Scientist: The target is PcaG from the Mycobacterium simiae complex: MAELPCTPGQTVGPFLHLGLPCTGEPADGPDAVRLHGTVYDGDGAPIPDALVELWQAEARWGRAATDTDGHYRFTTVVPGNPPFFAITVFARGLLDRLFTRAYLPGVDPDADPVLGTVDADRRPTMLCVAEGRADYRFDIRLQGPRETVFLAYRGAGG

The starting design is a 75-residue minibinder: GLLEKKEITATLDGKTRRATMYRYRDDNGRQYIILMIEDDDIDDPDYNYYYEANIPIDEDDNILRYEIEPLRIRR

Backbone model:
Amino acid sequence: MAELPCTPGQTVGPFLHLGLPCTGEPADGPDAVRLHGTVYDGDGAPIPDALVELWQAEARWGRAATDTDGHYRFTTVVPGNPPFFAITVFARGLLDRLFTRAYLPGVDPDADPVLGTVDADRRPTMLCVAEGRADYRFDIRLQGPRETVFLAYRGAGG
Amino acid sequence: GLLEKKEITATLDGKTRRATMYRYRDDNGRQYIILMIEDDDIDDPDYNYYYEANIPIDEDDNILRYEIEPLRIRR
Repeated sequence: MAELPCTPGQTVGPFLHLGLPCTGEPADGPDAVRLHGTVYDGDGAPIPDALVELWQAEARWGRAATDTDGHYRFTTVVPGNPPFFAITVFARGLLDRLFTRAYLPGVDPDADPVLGTVDADRRPTMLCVAEGRADYRFDIRLQGPRETVFLAYRGAGG
Repeated sequence: GLLEKKEITATLDGKTRRATMYRYRDDNGRQYIILMIEDDDIDDPDYNYYYEANIPIDEDDNILRYEIEPLRIRR
């Protein structure tokens, strides 16, 4: 049962809403970027109400639910090292959270231990698509022939 | 950045396995090593299995304590 530390209510527990760190810098500033995409099922249909989590260095993380068109969106900073956004996704019908990495375009796959291990024809499912100077798209496909490559560490997948 | 990538063998639980070693230098000039050790004992049509070690190295180039973590990557 979720706990409400500042309210002694008997209501439904709060969603755990932790926003991404926001720089407050202009869109053409040095660090602010948008990361967005669509979560698809195995038939290519968008999935509403999927929960997407973003993890980054320096304890940055965020959580967003997909909208009625299956879209999620974050405003964050470009990852430096390592050169990826760490992503978890959960949706109804999944037994557990799925974990992947959204690598920046232009990354050298042979220089990354995980991406370099993934078969070359599967690597594109782990790459963002640049959509302008500070805008990245990362679509997540939960099943099907273009399924996103997911990974699991033993402690993470439990 | 990546300083070196090398195919090696690693012994884990008494078994010699193929591994890839990646040596990096972080923004502070410290080095660390990532090993990706193949786990070919598991025949699974949906996943490839590995052990990953992240090996920190101190200012004097000593290998520090590290853990080896099983990792699976969906095909």

Where do they meet?

Colleague: The structures and binding effects we discuss are all computed, and none is measured. The site has a largely helical part, target D110 to R122, and an extended part, target E147 to A156, which includes a short strand. Side chains from the binder's sheet cover the helical part, gathering around target P113. The binder's fifth strand runs alongside the target strand, joined to it by backbone hydrogen bonds.

Scientist: Binder Y22, on the second strand, rests against target A111, D112 and P113. What does Y22N do?

Colleague: It is predicted to impair binding severely. No reliable bound arrangement emerges, so there are no new contacts to describe. Asparagine is small and polar, and probably cannot replace the broad surface that the ring lays over the target's proline.

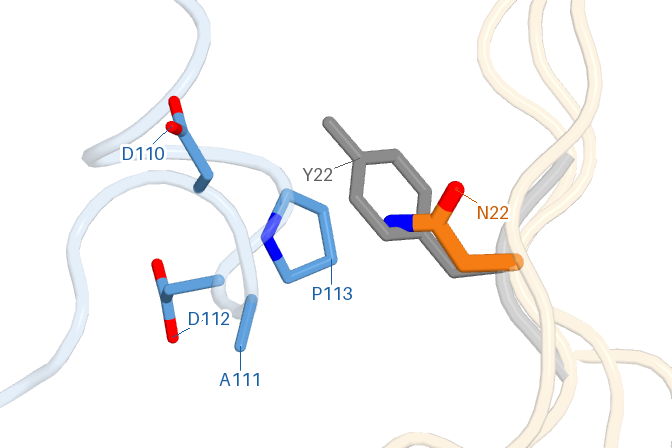
Y22N laid onto the earlier pose near target D110 to P113, with the old side chain gray, the new one orange and target residues blue. Each close-up shows one of several predicted models, with close polar atoms joined by dashes; some don't hold up in repeat predictions, and the text doesn't count them.

Scientist: Binder P70, on the fifth strand, touches target R154 and shares a backbone hydrogen bond with it. How about P70I?

Colleague: A large impairment of binding is predicted, and the binder's placement becomes uncertain. Isoleucine usually suits strands, but proline restricts the backbone, which may hold this stretch in the shape needed to meet the target.

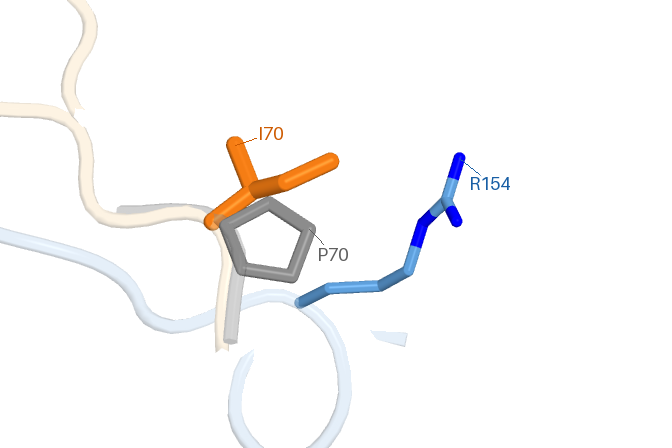
P70I laid onto the earlier pose beside target R154.

Scientist: Its neighbor, binder L71, lies against target L151 and Y153. What happens with L71V?

Colleague: That is predicted to impair binding sharply, leaving no dependable model of the complex. Valine is still hydrophobic, but it is shorter and branches closer to the backbone, so it may be unable to reach both target side chains.

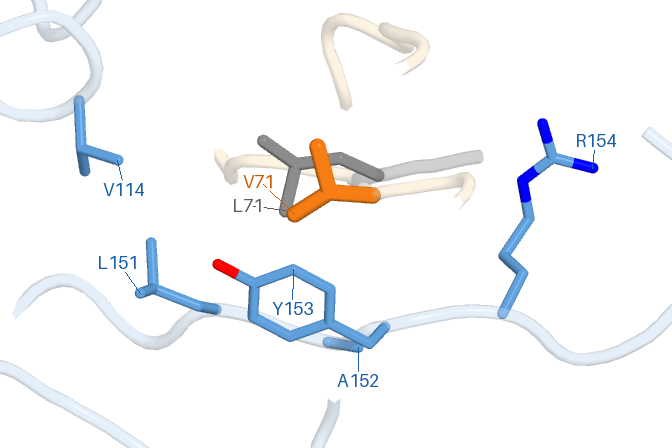
L71V with target V114 and L151 to R154.

Scientist: Binder Y24, on the second strand, touches target P113 and hydrogen bonds to the backbone of target A111. What about Y24P+L71Q, which also replaces that leucine?

Colleague: Together they are predicted to impair binding greatly, and the docking is unresolved. Proline removes the ring and can disrupt a strand, while glutamine brings a polar amide to a hydrophobic contact. Either or both could be responsible.

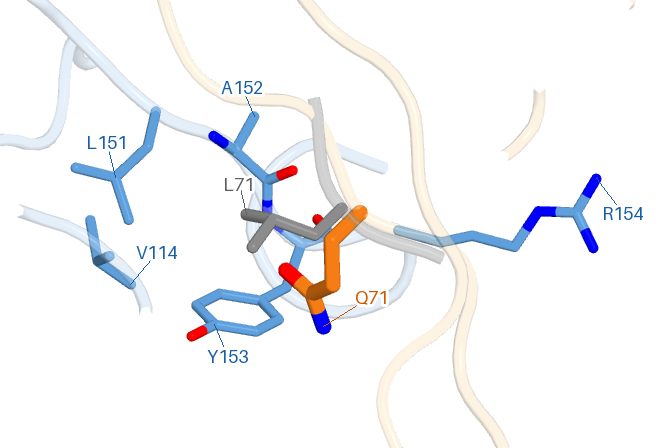
L71Q, from Y24P+L71Q, laid onto the earlier pose near target V114, L151 and Y153.

Scientist: On the first strand, binder K5 hydrogen bonds to the backbone of target D110. How does K5N fare?

Colleague: The prediction is a major impairment of binding, without a trustworthy pose. Asparagine can donate a hydrogen bond, but it lacks lysine's reach and positive charge, both of which may help beside an aspartate.

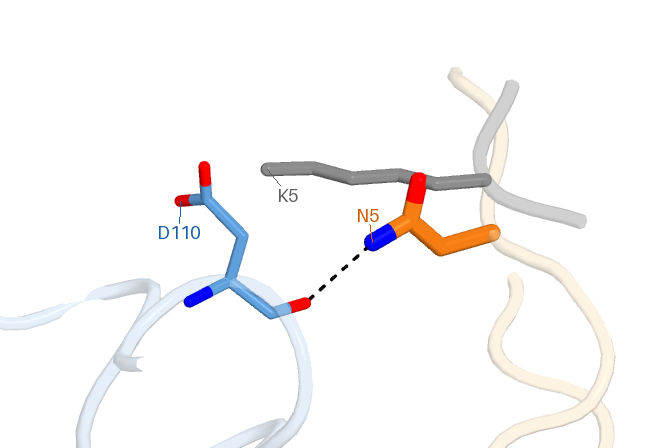
K5N with target D110.

Scientist: Binder R72 pairs its backbone with target A152 and also rests against that residue. And R72N?

Colleague: It is predicted to impair binding, though less drastically. N72 keeps the backbone hydrogen bond but loses the packing, suggesting that arginine's long side chain contributes useful surface. Target L151 also changes partners, from binder L71 to binder I73.

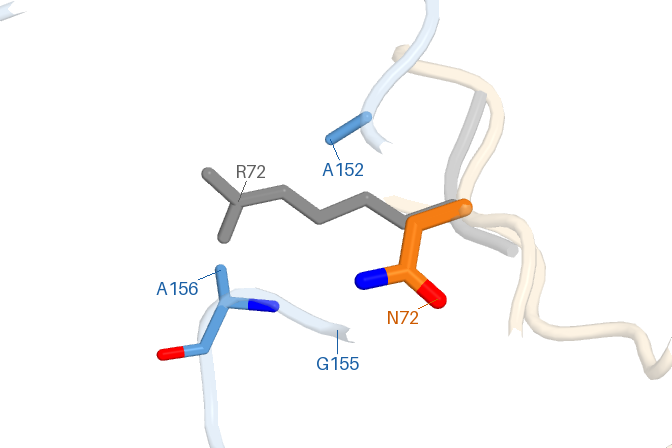
R72N with target A152, G155 and A156.

Scientist: Binder M36, on the third strand, is another contact for target P113. What comes of M36Y?

Colleague: Binding is predicted to be badly impaired, with no clear placement for the binder. A rigid ring may be too bulky where flexible methionine can fit between its neighbors. The starting sequence remains the working design.

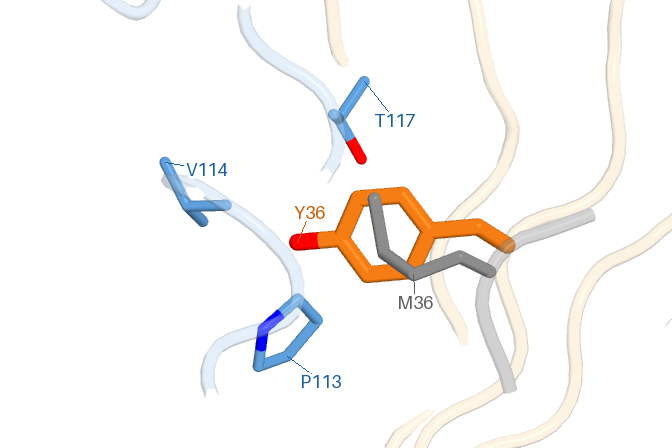
M36Y with target P113, V114 and T117.

Scientist: Binder R74, on the fifth strand, lies against target E147, forms a salt bridge with it, and pairs its backbone with target F150. What does R74N give?

Colleague: This edit is predicted to improve binding and enters the working design. N74 keeps the backbone pairing, hydrogen bonds to target E147 and to the backbones of target T148 and F150, and touches target V149. Binder I73 also gains contact with target L151. A short amide seems well suited to the nearby target backbone, enough to outweigh the lost salt bridge.

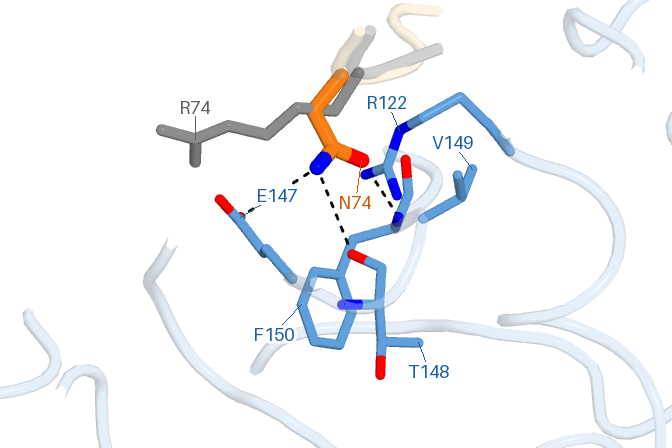
R74N with target R122 and E147 to F150.

Scientist: Next is Y24F+E52D. Binder Y24 has its contacts with target A111 and P113, and binder E52, on the fourth strand, touches and hydrogen bonds to target Y153.

Colleague: The pair is predicted to impair binding heavily, and no convincing complex forms in the model. Phenylalanine lacks the hydroxyl, and aspartate keeps the charge but may fall short of the target tyrosine. This design alone cannot separate those effects.

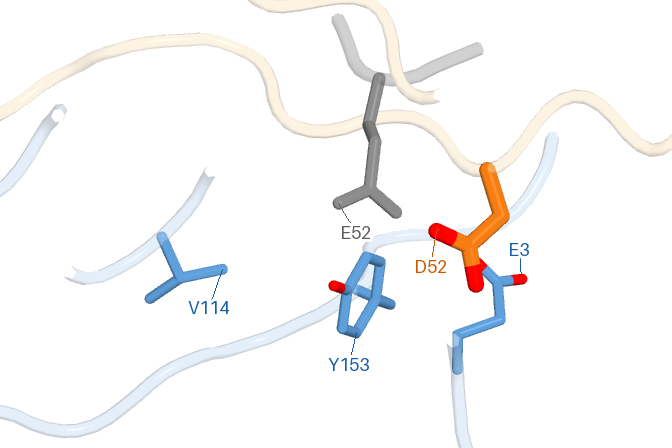
E52D, from Y24F+E52D, laid onto the earlier pose near target E3, V114 and Y153.

Scientist: In the working design, binder Y22 covers target D112 and P113, and binder L71 spans target L151 and Y153. What about Y22L+L71M?

Colleague: Here the predicted impairment of binding is large. Of those contacts, L22 keeps only P113 and M71 only Y153. Binder I73 also loses target L151, and binder N74 loses its bond to the target T148 backbone. Both replacements are hydrophobic, so shape probably matters, though neither can be blamed individually.

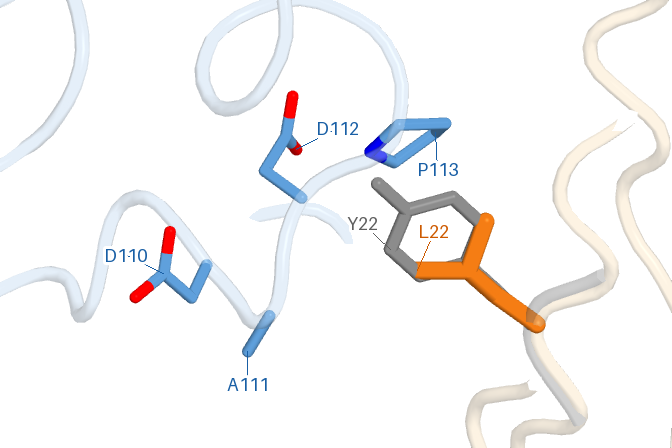
Y22L, from Y22L+L71M, near target D110 to P113, with the old binder laid onto the new pose.

Scientist: What if binder E52, the partner of target Y153, is changed alone, as E52G?

Colleague: That is predicted to impair binding profoundly, and the pose cannot be pinned down. Glycine offers no side chain for packing or hydrogen bonding, and it may loosen the strand. Along with the aspartate design, this suggests that glutamate's reach matters.

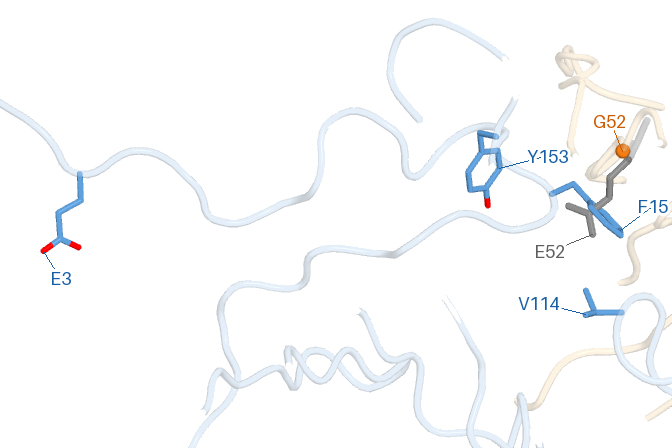
E52G with target E3, F15, V114 and Y153.

Scientist: Back at binder Y22, over target D112 and P113, how does Y22A do?

Colleague: A steep impairment of binding is predicted, again without a credible bound structure. Alanine's methyl group probably leaves much of that target surface uncovered.

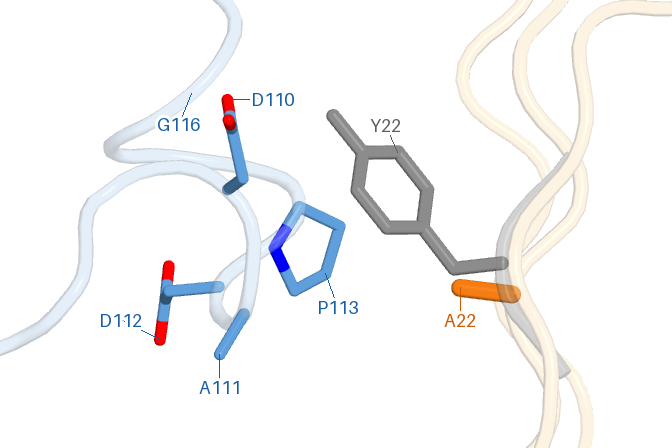
Y22A with target D110 to P113 and G116.

Scientist: And Y22W, replacing the same tyrosine over the same residues?

Colleague: Tryptophan is predicted to improve binding, and it joins N74 in the working design. W22 keeps target D112 and P113, extends to target G116 and hydrogen bonds to the backbone of target D110, while binder K5 loses its own bond to that backbone. A broad ring with an NH donor appears to suit this surface, which fits the poorer predictions for the smaller replacements.

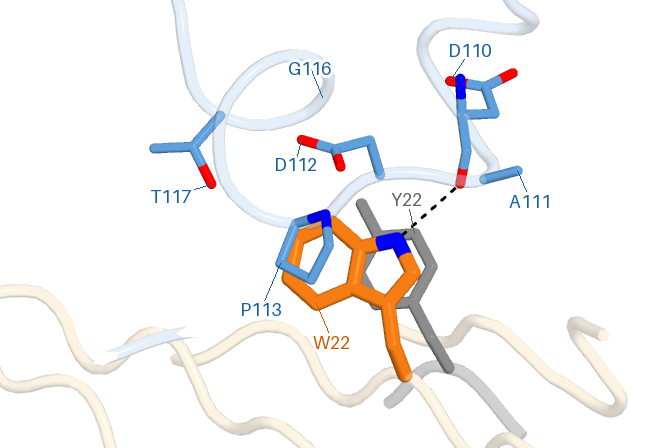
Y22W with target D110 to P113, G116 and T117.

Scientist: Binder E69, on the fifth strand, now only grazes target Y153 and G155. What does E69A do?

Colleague: Predicted binding is essentially unchanged, and the edit is not kept. The pose shifts, with A69 just brushing target T11 and Y153. The glutamate was probably contributing little.

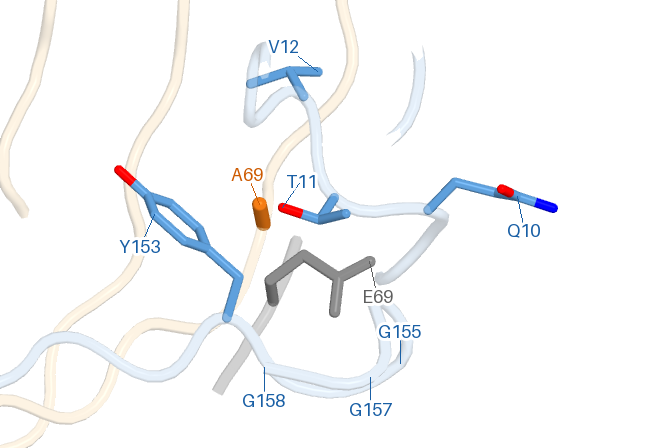
E69A with target Q10, T11, V12, Y153 and G155.

Scientist: Consider Y24F+P56F. Binder Y24 touches target A111 and P113 and bonds to the A111 backbone. Binder P56, on the fourth strand, has no lasting contact with the target.

Colleague: The combination is predicted to improve binding, so both edits go into the working design. F24 retains only the P113 contact, and F56 makes no consistent target contact either. The contacts don't explain the gain. An effect on the binder's own fold is possible, but neither edit can take the credit alone. The tyrosine hydroxyl does look dispensable here, which casts more suspicion on E52D in the earlier pair.

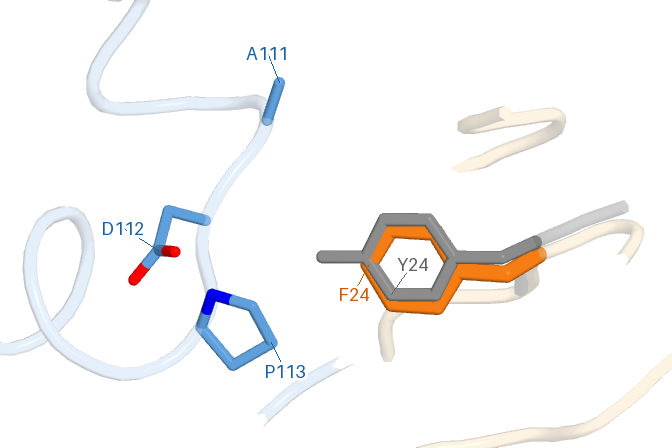
Y24F, from Y24F+P56F, with target A111, D112 and P113.

Scientist: Binder E69 still sits at the fringe of target Y153 and G155. How about E69N?

Colleague: It makes no appreciable difference to predicted binding, and the working design stays as it is. The pose moves, N69 skims target Q10 and Y153, and binder Y49 comes against target R154. As with alanine, the position seems too peripheral to matter much.

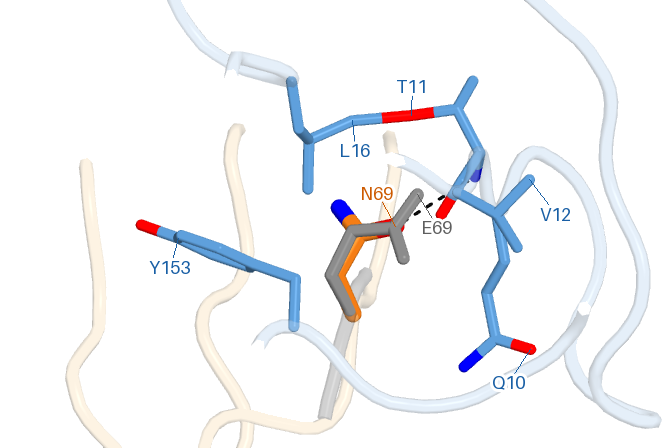
E69N near target Q10, T11, V12 and Y153, with the old binder laid onto the new pose.

Scientist: Binder L71 still bridges target L151 and Y153. What follows from L71I?

Colleague: The swap is predicted to impair binding. I71 keeps target Y153 but loses target L151, and binder I73 loses a contact with target V118, although binder N74 regains backbone pairing with target F150. Isoleucine matches leucine in size, so its branching is the likely problem. Every design replacing this leucine has fared worse.

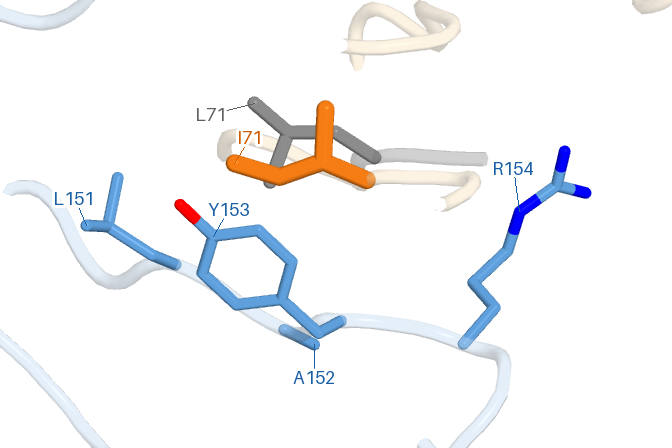
L71I with target L151 to R154.

Scientist: Binder I68, on the fifth strand, has no persistent target contact. What about I68M?

Colleague: Predicted binding stays about level, and the edit is left out. M68 doesn't engage the target steadily either, so the exchange probably has little bearing on the interface.

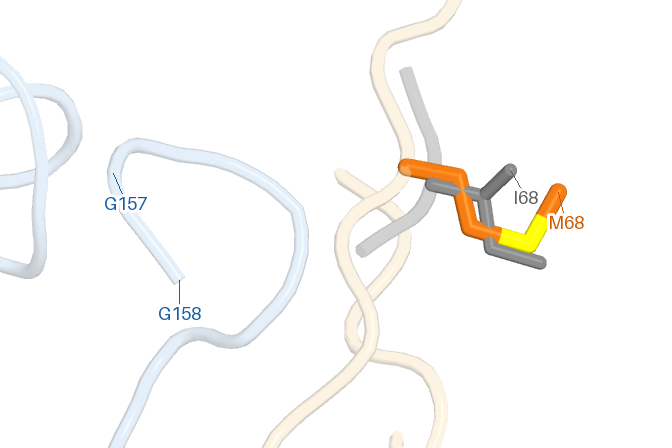
I68M with target G157 and G158.

Scientist: Which design comes out best overall?

Colleague: The one carrying Y22W+Y24F+P56F+R74N. It is predicted to bind far better than the start, and its interface is modelled with confidence. Its sequence is: GLLEKKEITATLDGKTRRATMWRFRDDNGRQYIILMIEDDDIDDPDYNYYYEANIFIDEDDNILRYEIEPLRINR

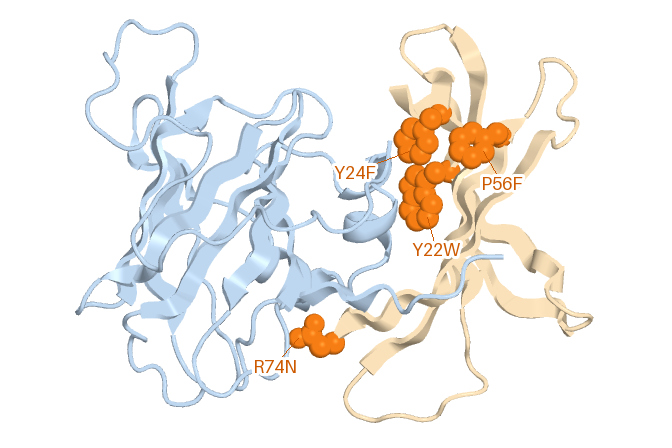
The whole final complex, with the target pale blue, the binder pale orange and side chains that differ from the start as orange spheres.

Scientist: So what does this target want from a binder?

Colleague: Over the helical part, the predictions favor a broad aromatic at binder position 22, with tryptophan the best of those tried. Binder F24 and I34 add hydrophobic cover for target P113, while binder M36 and Y50 meet target T117. Binder K5 offers a long, positive side chain, which in the final model forms a salt bridge with target D110. F24 is supported only in company with F56.

Along the target strand, they favor backbone pairing through binder P70 and R72, leucine at 71 to span target L151 and Y153, and hydrophobic I73 against target V118 and L151. Binder position 52 suits a glutamate that reaches target Y153, and position 74 a short amide that bonds to the target backbone.

They argue against small side chains at binder positions 22 and 52, asparagine at 5 or 72, tyrosine at 36, isoleucine at 70, and even close relatives of leucine at 71. Binder positions 68 and 69 tolerate the edits tried but gain nothing from them.